User: How does a small helical binder cover a greasy patch that has both acidic and basic side chains around it? Here are the two chains.

Target, the transposase IS200-like domain-containing protein from Tardiphaga sp.: MLQDRTGQPGDGRFYIPRLDQLDTSGCLPLRMILFVVQFRAMFDVGSGVASRLELSQFDEVSDHLHVLARTPSGDDWKFERFAPFSAARTGLDLTGARVTDHRLAPYNDGLAGKLGRLSRDRLPFYVCTPIEQTDDGESHRLFIPMGKRKGAITHCLLLKL

Starting binder, a minibinder: DDKVKEIAEFLFRLLERNKENPKKFSEEFYEEFDLIEKVVKKLFGGNPEIYKLFIKLKDEIEQ

Predicted starting complex, target first:
């Protein structure tokens, strides 16, 4: 019981790196800035309390949140939760699917490579990519690594706006 | 108290960076103002000095 508290050794399920180390050289949308601030306010940096992470606490963006888990082999990633907004827009709820699923190819935009970066760097990062079909449209993605306190990154919280 | 101040400074640092494209930032700020105000009140509603700084930022964006 006492070992399920924030930042407690022994549970070790999730470690959330400091969001103050987020590379924000790009221009984050205001909704994403608000999410980052809210996320930091609810969780002390380094607390790693993933079992207490309730996505409904971010109801302004919760429909845009994917949760990805690394496969046991470590070679791929799987959607533990496919964002409802993405499912509604594409008509495909890919919860349980691998990132390498061919049905994701039109929407993937280098996701496997970016998850590799997340695992290597162990730091949150932001990507802005122009949408080809519109000159003024942009895809915004924020990657937040989660993992064991001293171990590999096992999960990613991905906000896509 | 000190944690609240740290988080507020982090928010304003992120917002300052978005002023690099003021037209786009201003448009987004107006479109999302109700959400922004809700979050600021949720996180900082017990600290009127921080709320005043947010209102000053809003006024600067409007000119």

What does this site ask for?

Reply: It asks for oily side chains in the middle and well-placed polar ones around them. The target offers Leu30, Ile33, Leu34, Val37 and Ala41 from its helices, with Arg31 and Arg40 close by, and Asp44, Asp59 and Glu60 as acidic partners. In the starting model, binder Phe10, Leu11, Leu14 and Ile36 cover greasy surface, while binder Lys3 pairs with target Asp44 and binder Lys38 with target Glu60. The structures are computed, and every outcome here rests on predicted interface scores, not on measured affinities.

User: The first candidate is N18V/N21R. Binder Asn18, on helix 1, hydrogen-bonds to the backbone of target Leu28; binder Asn21, in the loop after it, has no steady target contact. What happens?

Reply: The predicted effect is positive, so this candidate becomes the parent. Neither Val18 nor Arg21 steadily touches the target, but the pose shifts: binder Glu6 and Phe10 now reach target Leu19, and Phe10 also reaches Leu22. Binder Glu28 loses its contacts with target Leu30. The benefit may come from this resettling, though the two changes can't be separated.

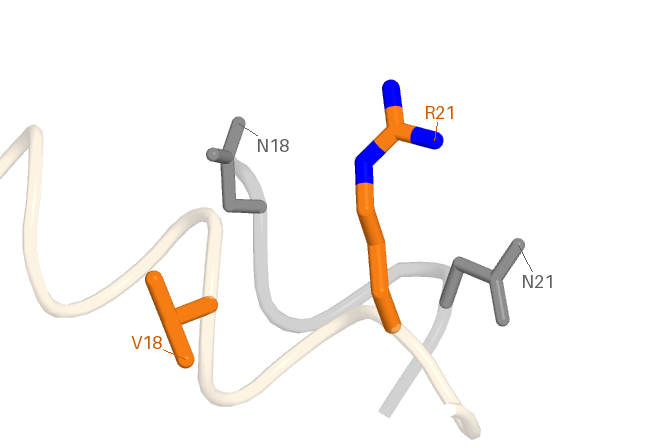
Close-up of N18V/N21R, with the old binder laid onto the new pose, old side chains gray and new ones orange; no target residue, which would be blue, is close enough to be drawn. Here and below, any dashes link polar atoms that lie close in one sampled model; the discussion ignores those that don't recur across predictions.

User: Next is L35R/K42R, both on helix 2. In the parent, binder Leu35 packs against target Leu30. Binder Lys42 hydrogen-bonds to target Gln38 and the backbone of Gln57, and forms salt bridges with Asp59 and Glu60.

Reply: Here the predicted effect is strongly negative, and the parent stays. The model no longer places either arginine dependably. Arg42 keeps the positive charge, so a likelier problem is a charged Arg35 facing greasy Leu30, but the pair was not split.

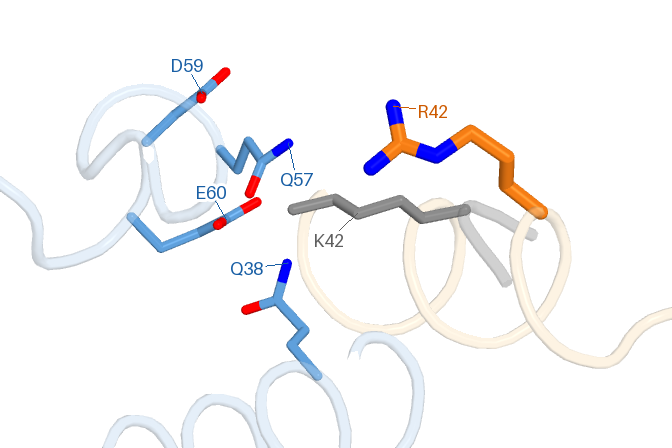
Close-up of K42R with target residues Gln38, Gln57, Asp59 and Glu60.

User: What about F33R? Binder Phe33 sits on helix 2 without a steady target contact.

Reply: Strongly negative is the predicted effect, and the change is dropped. Arg33 has no reliable modelled position. Target contacts don't explain this; perhaps the oily Phe33 supports the binder's own fold, where a charge would be unwelcome.

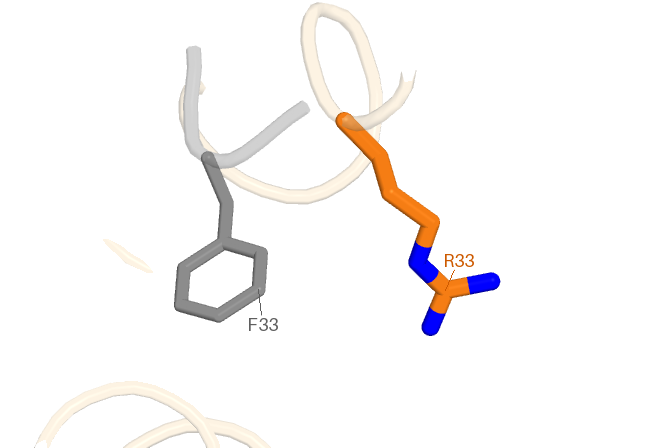
Close-up of F33R, with the variant laid onto the earlier design's pose; no target residue is close enough to be drawn.

User: Now F10L, on helix 1. Binder Phe10 packs against target Leu19, Leu22, Thr24, Ile33 and Val37.

Reply: The predicted effect is negative, though milder than in the last two candidates, and the parent is kept. Leu10 makes only slight contact with target Val37 and Arg40. Binder Glu6 also lets go of Leu19, and binder Arg17 loses its hydrogen bond to Thr24's backbone. Leucine is probably too small to fill the space that the phenylalanine ring covers.

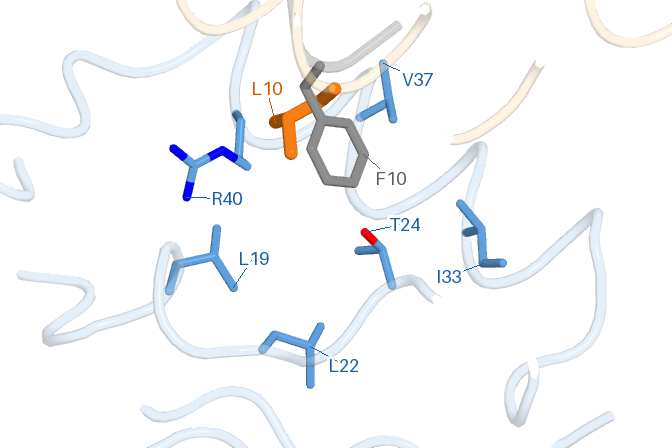
Close-up of F10L with target residues Leu19, Leu22, Thr24, Ile33, Val37 and Arg40.

User: Then R17F/K42R. Binder Arg17, on helix 1, packs on target Thr24 and hydrogen-bonds to its backbone. Binder Lys42 still has its links to Gln38, Gln57, Asp59 and Glu60.

Reply: This candidate has a strongly negative predicted effect and is not carried forward. Neither new side chain is placed with confidence. Phe17 cannot replace the side-chain hydrogen bond, which may matter, but K42R came with it and shares the uncertainty.

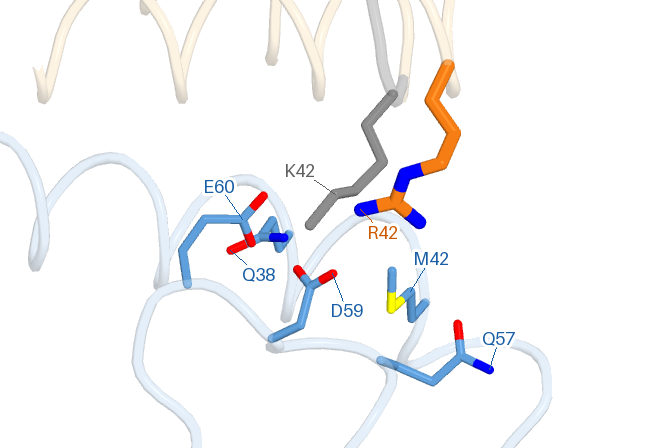
Close-up of K42R with target residues Gln38, Met42, Gln57, Asp59 and Glu60.

User: E6K reverses a charge on helix 1, where binder Glu6 packs against target Leu19. Does that matter?

Reply: Hardly: the predicted effect is neutral, and the parent stays. Lys6 has no steady target contact, while binder Leu35 gains one with target Glu60. The contact with Leu19 seems to add little, since losing it costs almost nothing here.

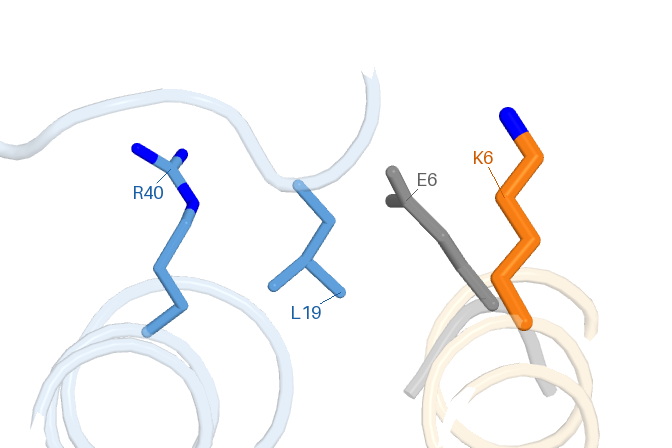
Close-up of E6K with target residues Leu19 and Arg40.

User: And R17Y by itself? Binder Arg17 is still packed on target Thr24 and bonded to its backbone.

Reply: The model gives no trustworthy placement for Tyr17, and the predicted effect is strongly negative, so the parent is unchanged. Tyrosine can hydrogen-bond, so polarity alone is not enough; its bulky, rigid ring may fit poorly beside Thr24.

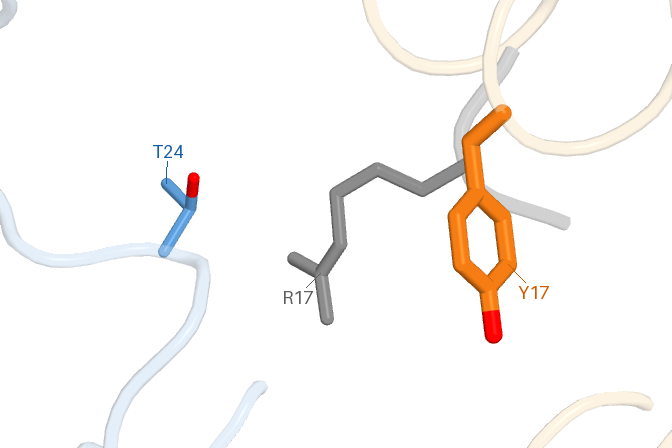
Close-up of R17Y, with the variant laid onto the earlier design's pose, and target residue Thr24.

User: The next candidate is E6A/E28K. Binder Glu6 packs on target Leu19; binder Glu28, on helix 2, has no steady target contact in the parent.

Reply: It is set aside, with a strongly negative predicted effect and no settled position for either new residue. The lost contacts are too few to explain so large a drop, and the pair doesn't show which change is responsible.

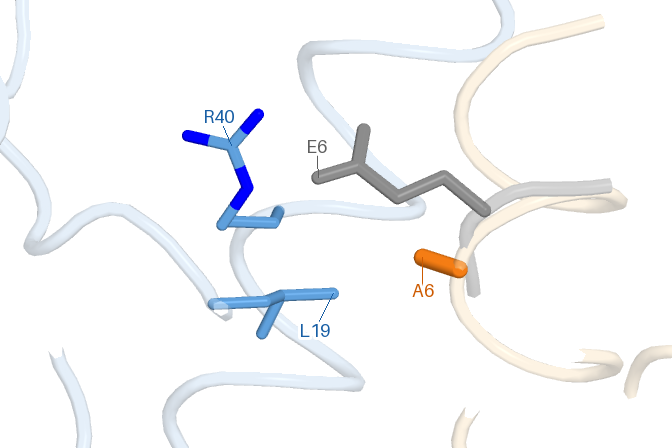
Close-up of E6A, with the variant laid onto the earlier design's pose, and target residues Leu19 and Arg40.

User: K56D is on helix 3, where binder Lys56 has no steady target contact. What does a reversed charge do there?

Reply: The predicted effect is positive, and K56D joins the parent. Asp56 doesn't steadily touch the target either, so the contacts leave the gain unexplained.

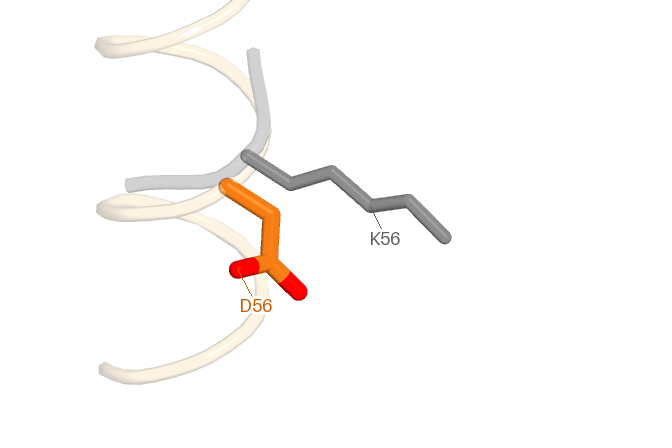
Close-up of K56D; no target residue is close enough to be drawn.

User: Now R17Q/K19A, both on helix 1. Binder Arg17 packs on target Thr24 and hydrogen-bonds to its backbone; binder Lys19 has no steady target contact.

Reply: Again the predicted effect is positive, and this candidate is the new parent. Gln17 hydrogen-bonds to Thr24, while Ala19 stays clear of the target. An uncharged polar side chain apparently suits Thr24, but K19A could account for some or all of the gain.

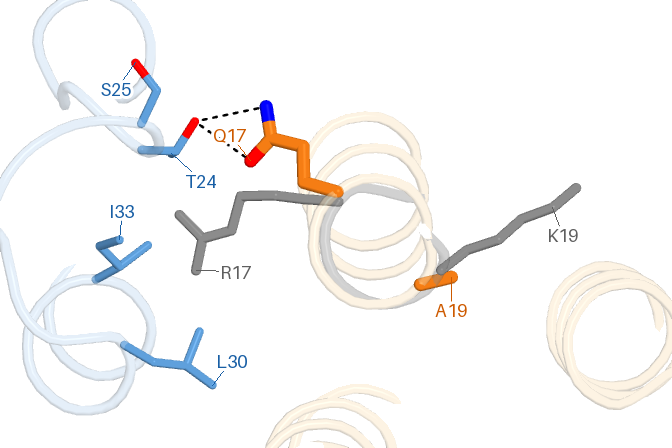
Close-up of R17Q/K19A with target residues Thr24, Ser25, Leu30 and Ile33.

User: K3R/E6L changes two more helix 1 positions. Binder Lys3 packs against target Asp44, and binder Glu6 against Leu19.

Reply: The parent survives this one, because the predicted effect is strongly negative. Both replacements lack a dependable pose. Arg3 keeps the charge that suits Asp44, and Leu6 is greasy like Leu19, so simple matching of chemistry doesn't explain the result.

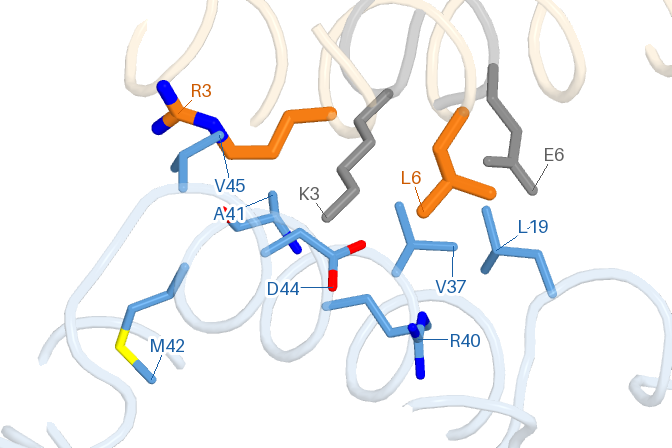
Close-up of K3R/E6L, with the variant laid onto the earlier design's pose, and target residues Leu19, Val37, Arg40, Ala41, Met42, Asp44 and Val45.

User: How about K3Y/Q17L? Binder Lys3 is against target Asp44, and binder Gln17 hydrogen-bonds to Thr24.

Reply: A strongly negative predicted effect rules it out. The model is unsure where Tyr3 and Leu17 go. Together they remove a positive charge near Asp44 and a hydrogen-bonding side chain near Thr24; either loss could contribute.

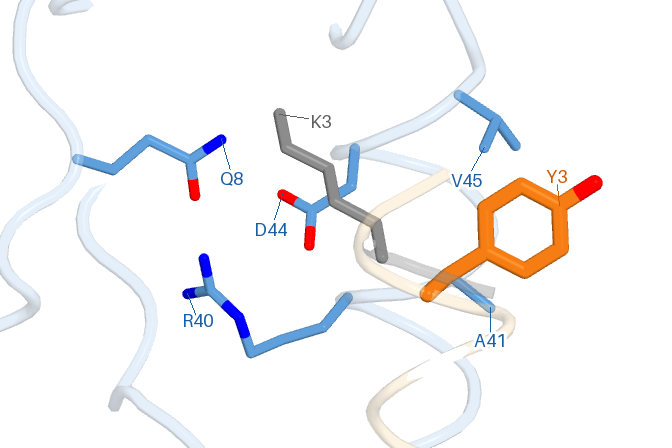
Close-up of K3Y, with the variant laid onto the earlier design's pose, and target residues Gln8, Arg40, Ala41, Asp44 and Val45.

User: E6F/K42N pairs the two helices. Binder Glu6 packs on target Leu19, and binder Lys42 holds Gln38, the backbone of Gln57, Asp59 and Glu60.

Reply: For this pair the predicted effect is strongly negative, and the parent remains. No reliable placement emerges for Phe6 or Asn42. Asparagine has no positive charge for Asp59 and Glu60, a plausible cost, though Phe6 may also be at fault.

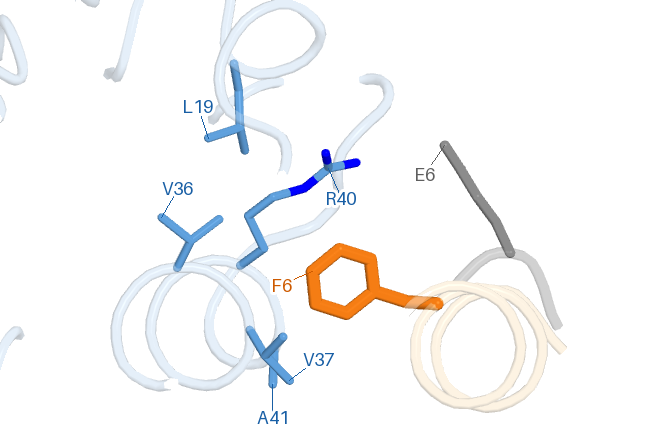
Close-up of E6F with target residues Leu19, Val36, Val37, Arg40 and Ala41.

User: I36R/K42N is next, on helix 2. Binder Ile36 packs against target Leu30 and Leu34; binder Lys42 has the same partners as before.

Reply: It fails to replace the parent: the predicted effect is strongly negative, and both new side chains are left without a clear position. Arg36 would bring charge to a greasy contact while Asn42 gives up charge near two acids. Both probably hurt, in unknown shares.

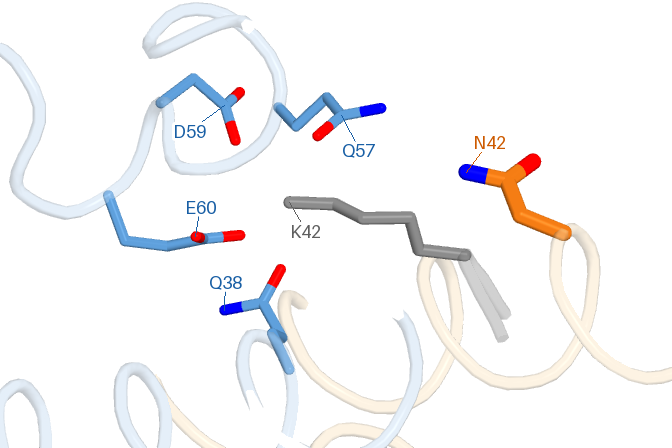
Close-up of K42N, with the variant laid onto the earlier design's pose, and target residues Gln38, Gln57, Asp59 and Glu60.

User: What does L11Y do? Binder Leu11, on helix 1, packs against target Val37.

Reply: The predicted effect is strongly negative, so Leu11 stays. Tyr11 isn't confidently placed. As a single change it points to this position itself, where a larger, partly polar side chain may not fit against Val37.

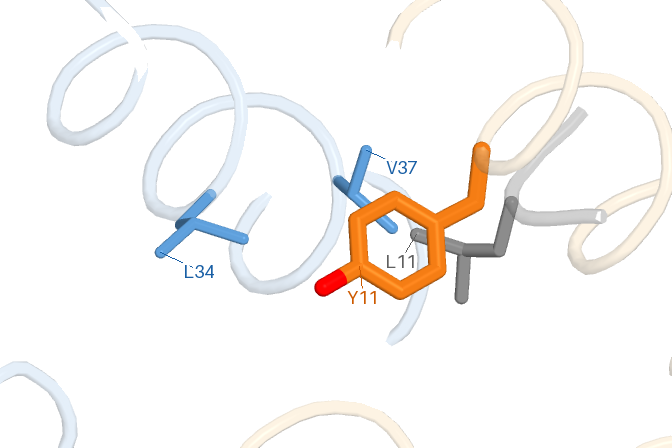
Close-up of L11Y with target residues Leu34 and Val37.

User: Then Q17Y/L43K. Binder Gln17 hydrogen-bonds to target Thr24, and binder Leu43, on helix 2, packs on Ala41.

Reply: This candidate is dropped, its predicted effect strongly negative and its new side chains unresolved. Tyr17 brings back a bulky ring beside Thr24, and Lys43 puts charge where an oily side chain met Ala41. Either could be to blame.

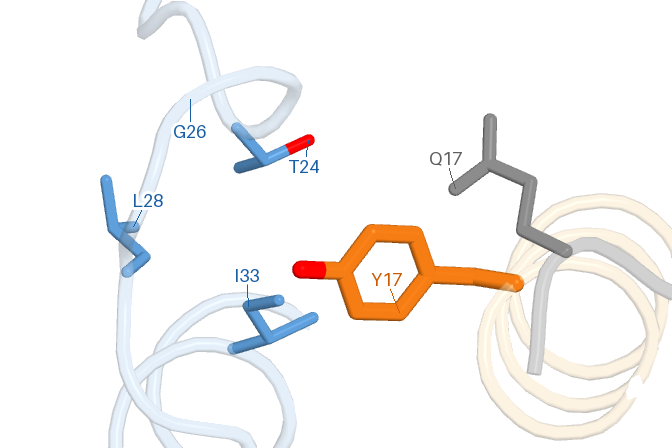
Close-up of Q17Y with target residues Thr24, Gly26, Leu28 and Ile33.

User: K24P changes the loop between helices 1 and 2, where binder Lys24 has no steady target contact.

Reply: The predicted effect is positive, and K24P is carried forward. Pro24 doesn't touch the target, but binder Gln17 now also packs on Thr24 and hydrogen-bonds to its backbone. Proline may stiffen the loop and help hold helix 1 in place.

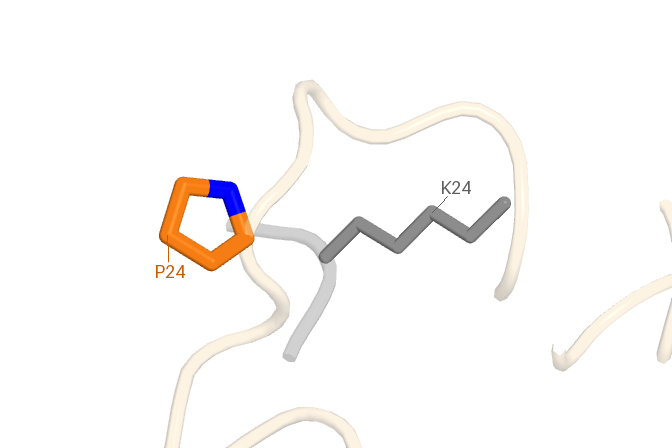
Close-up of K24P, with the old binder laid onto the new pose; no target residue is close enough to be drawn.

User: Which design is best overall, then?

Reply: It is this last parent, which combines N18V/N21R, K56D, R17Q/K19A and K24P. Against the starting design, its predicted effect is strongly positive, and its interface is modelled with confidence.

Final binder: DDKVKEIAEFLFRLLEQVAERPKPFSEEFYEEFDLIEKVVKKLFGGNPEIYKLFIDLKDEIEQ

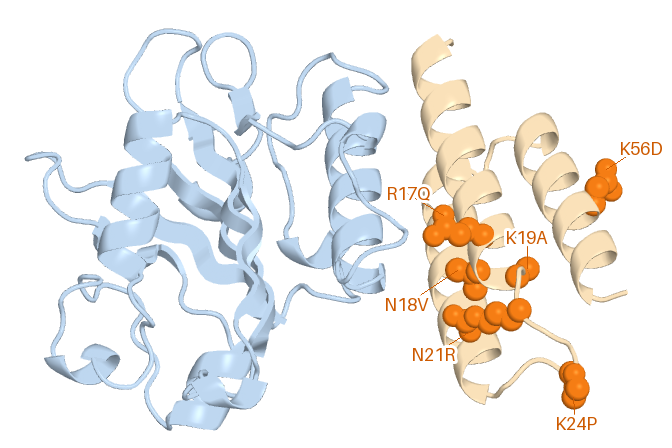
The whole final complex, with the target pale blue, the binder pale orange, and the side chains that differ from the start shown as orange spheres.

User: What does this target want from a binder?

Reply: The predictions favor a greasy core with selective polar contacts. Binder position 10 wants a large aromatic side chain: phenylalanine reaches target Leu19, Leu22, Thr24, Ile33 and Val37, and leucine does worse. Position 11 favors leucine over tyrosine against Val37. Leu35, Ile36 and Leu43 also make oily contacts, and the candidates that put a charge at any of them do badly, though always alongside another change.

Near target Thr24, position 17 favors a flexible polar side chain. Glutamine is in the best design, tyrosine fails even alone, and phenylalanine and leucine fail in pairs. Lys42 is worth keeping for Gln38, Gln57, Asp59 and Glu60, as is Lys3 beside Asp44, but neither was tested alone. Lys38 also pairs with Asp59 and Glu60 in the final model and was never varied.

Position 6 tolerates a lysine, and nothing shows that a greasy residue there helps. Away from the interface, Phe33 should not become arginine, whereas K56D and K24P are favored without touching the target. So avoid charge in the oily core and bulky rings at position 17, and don't assume that a residue without target contacts is free to change.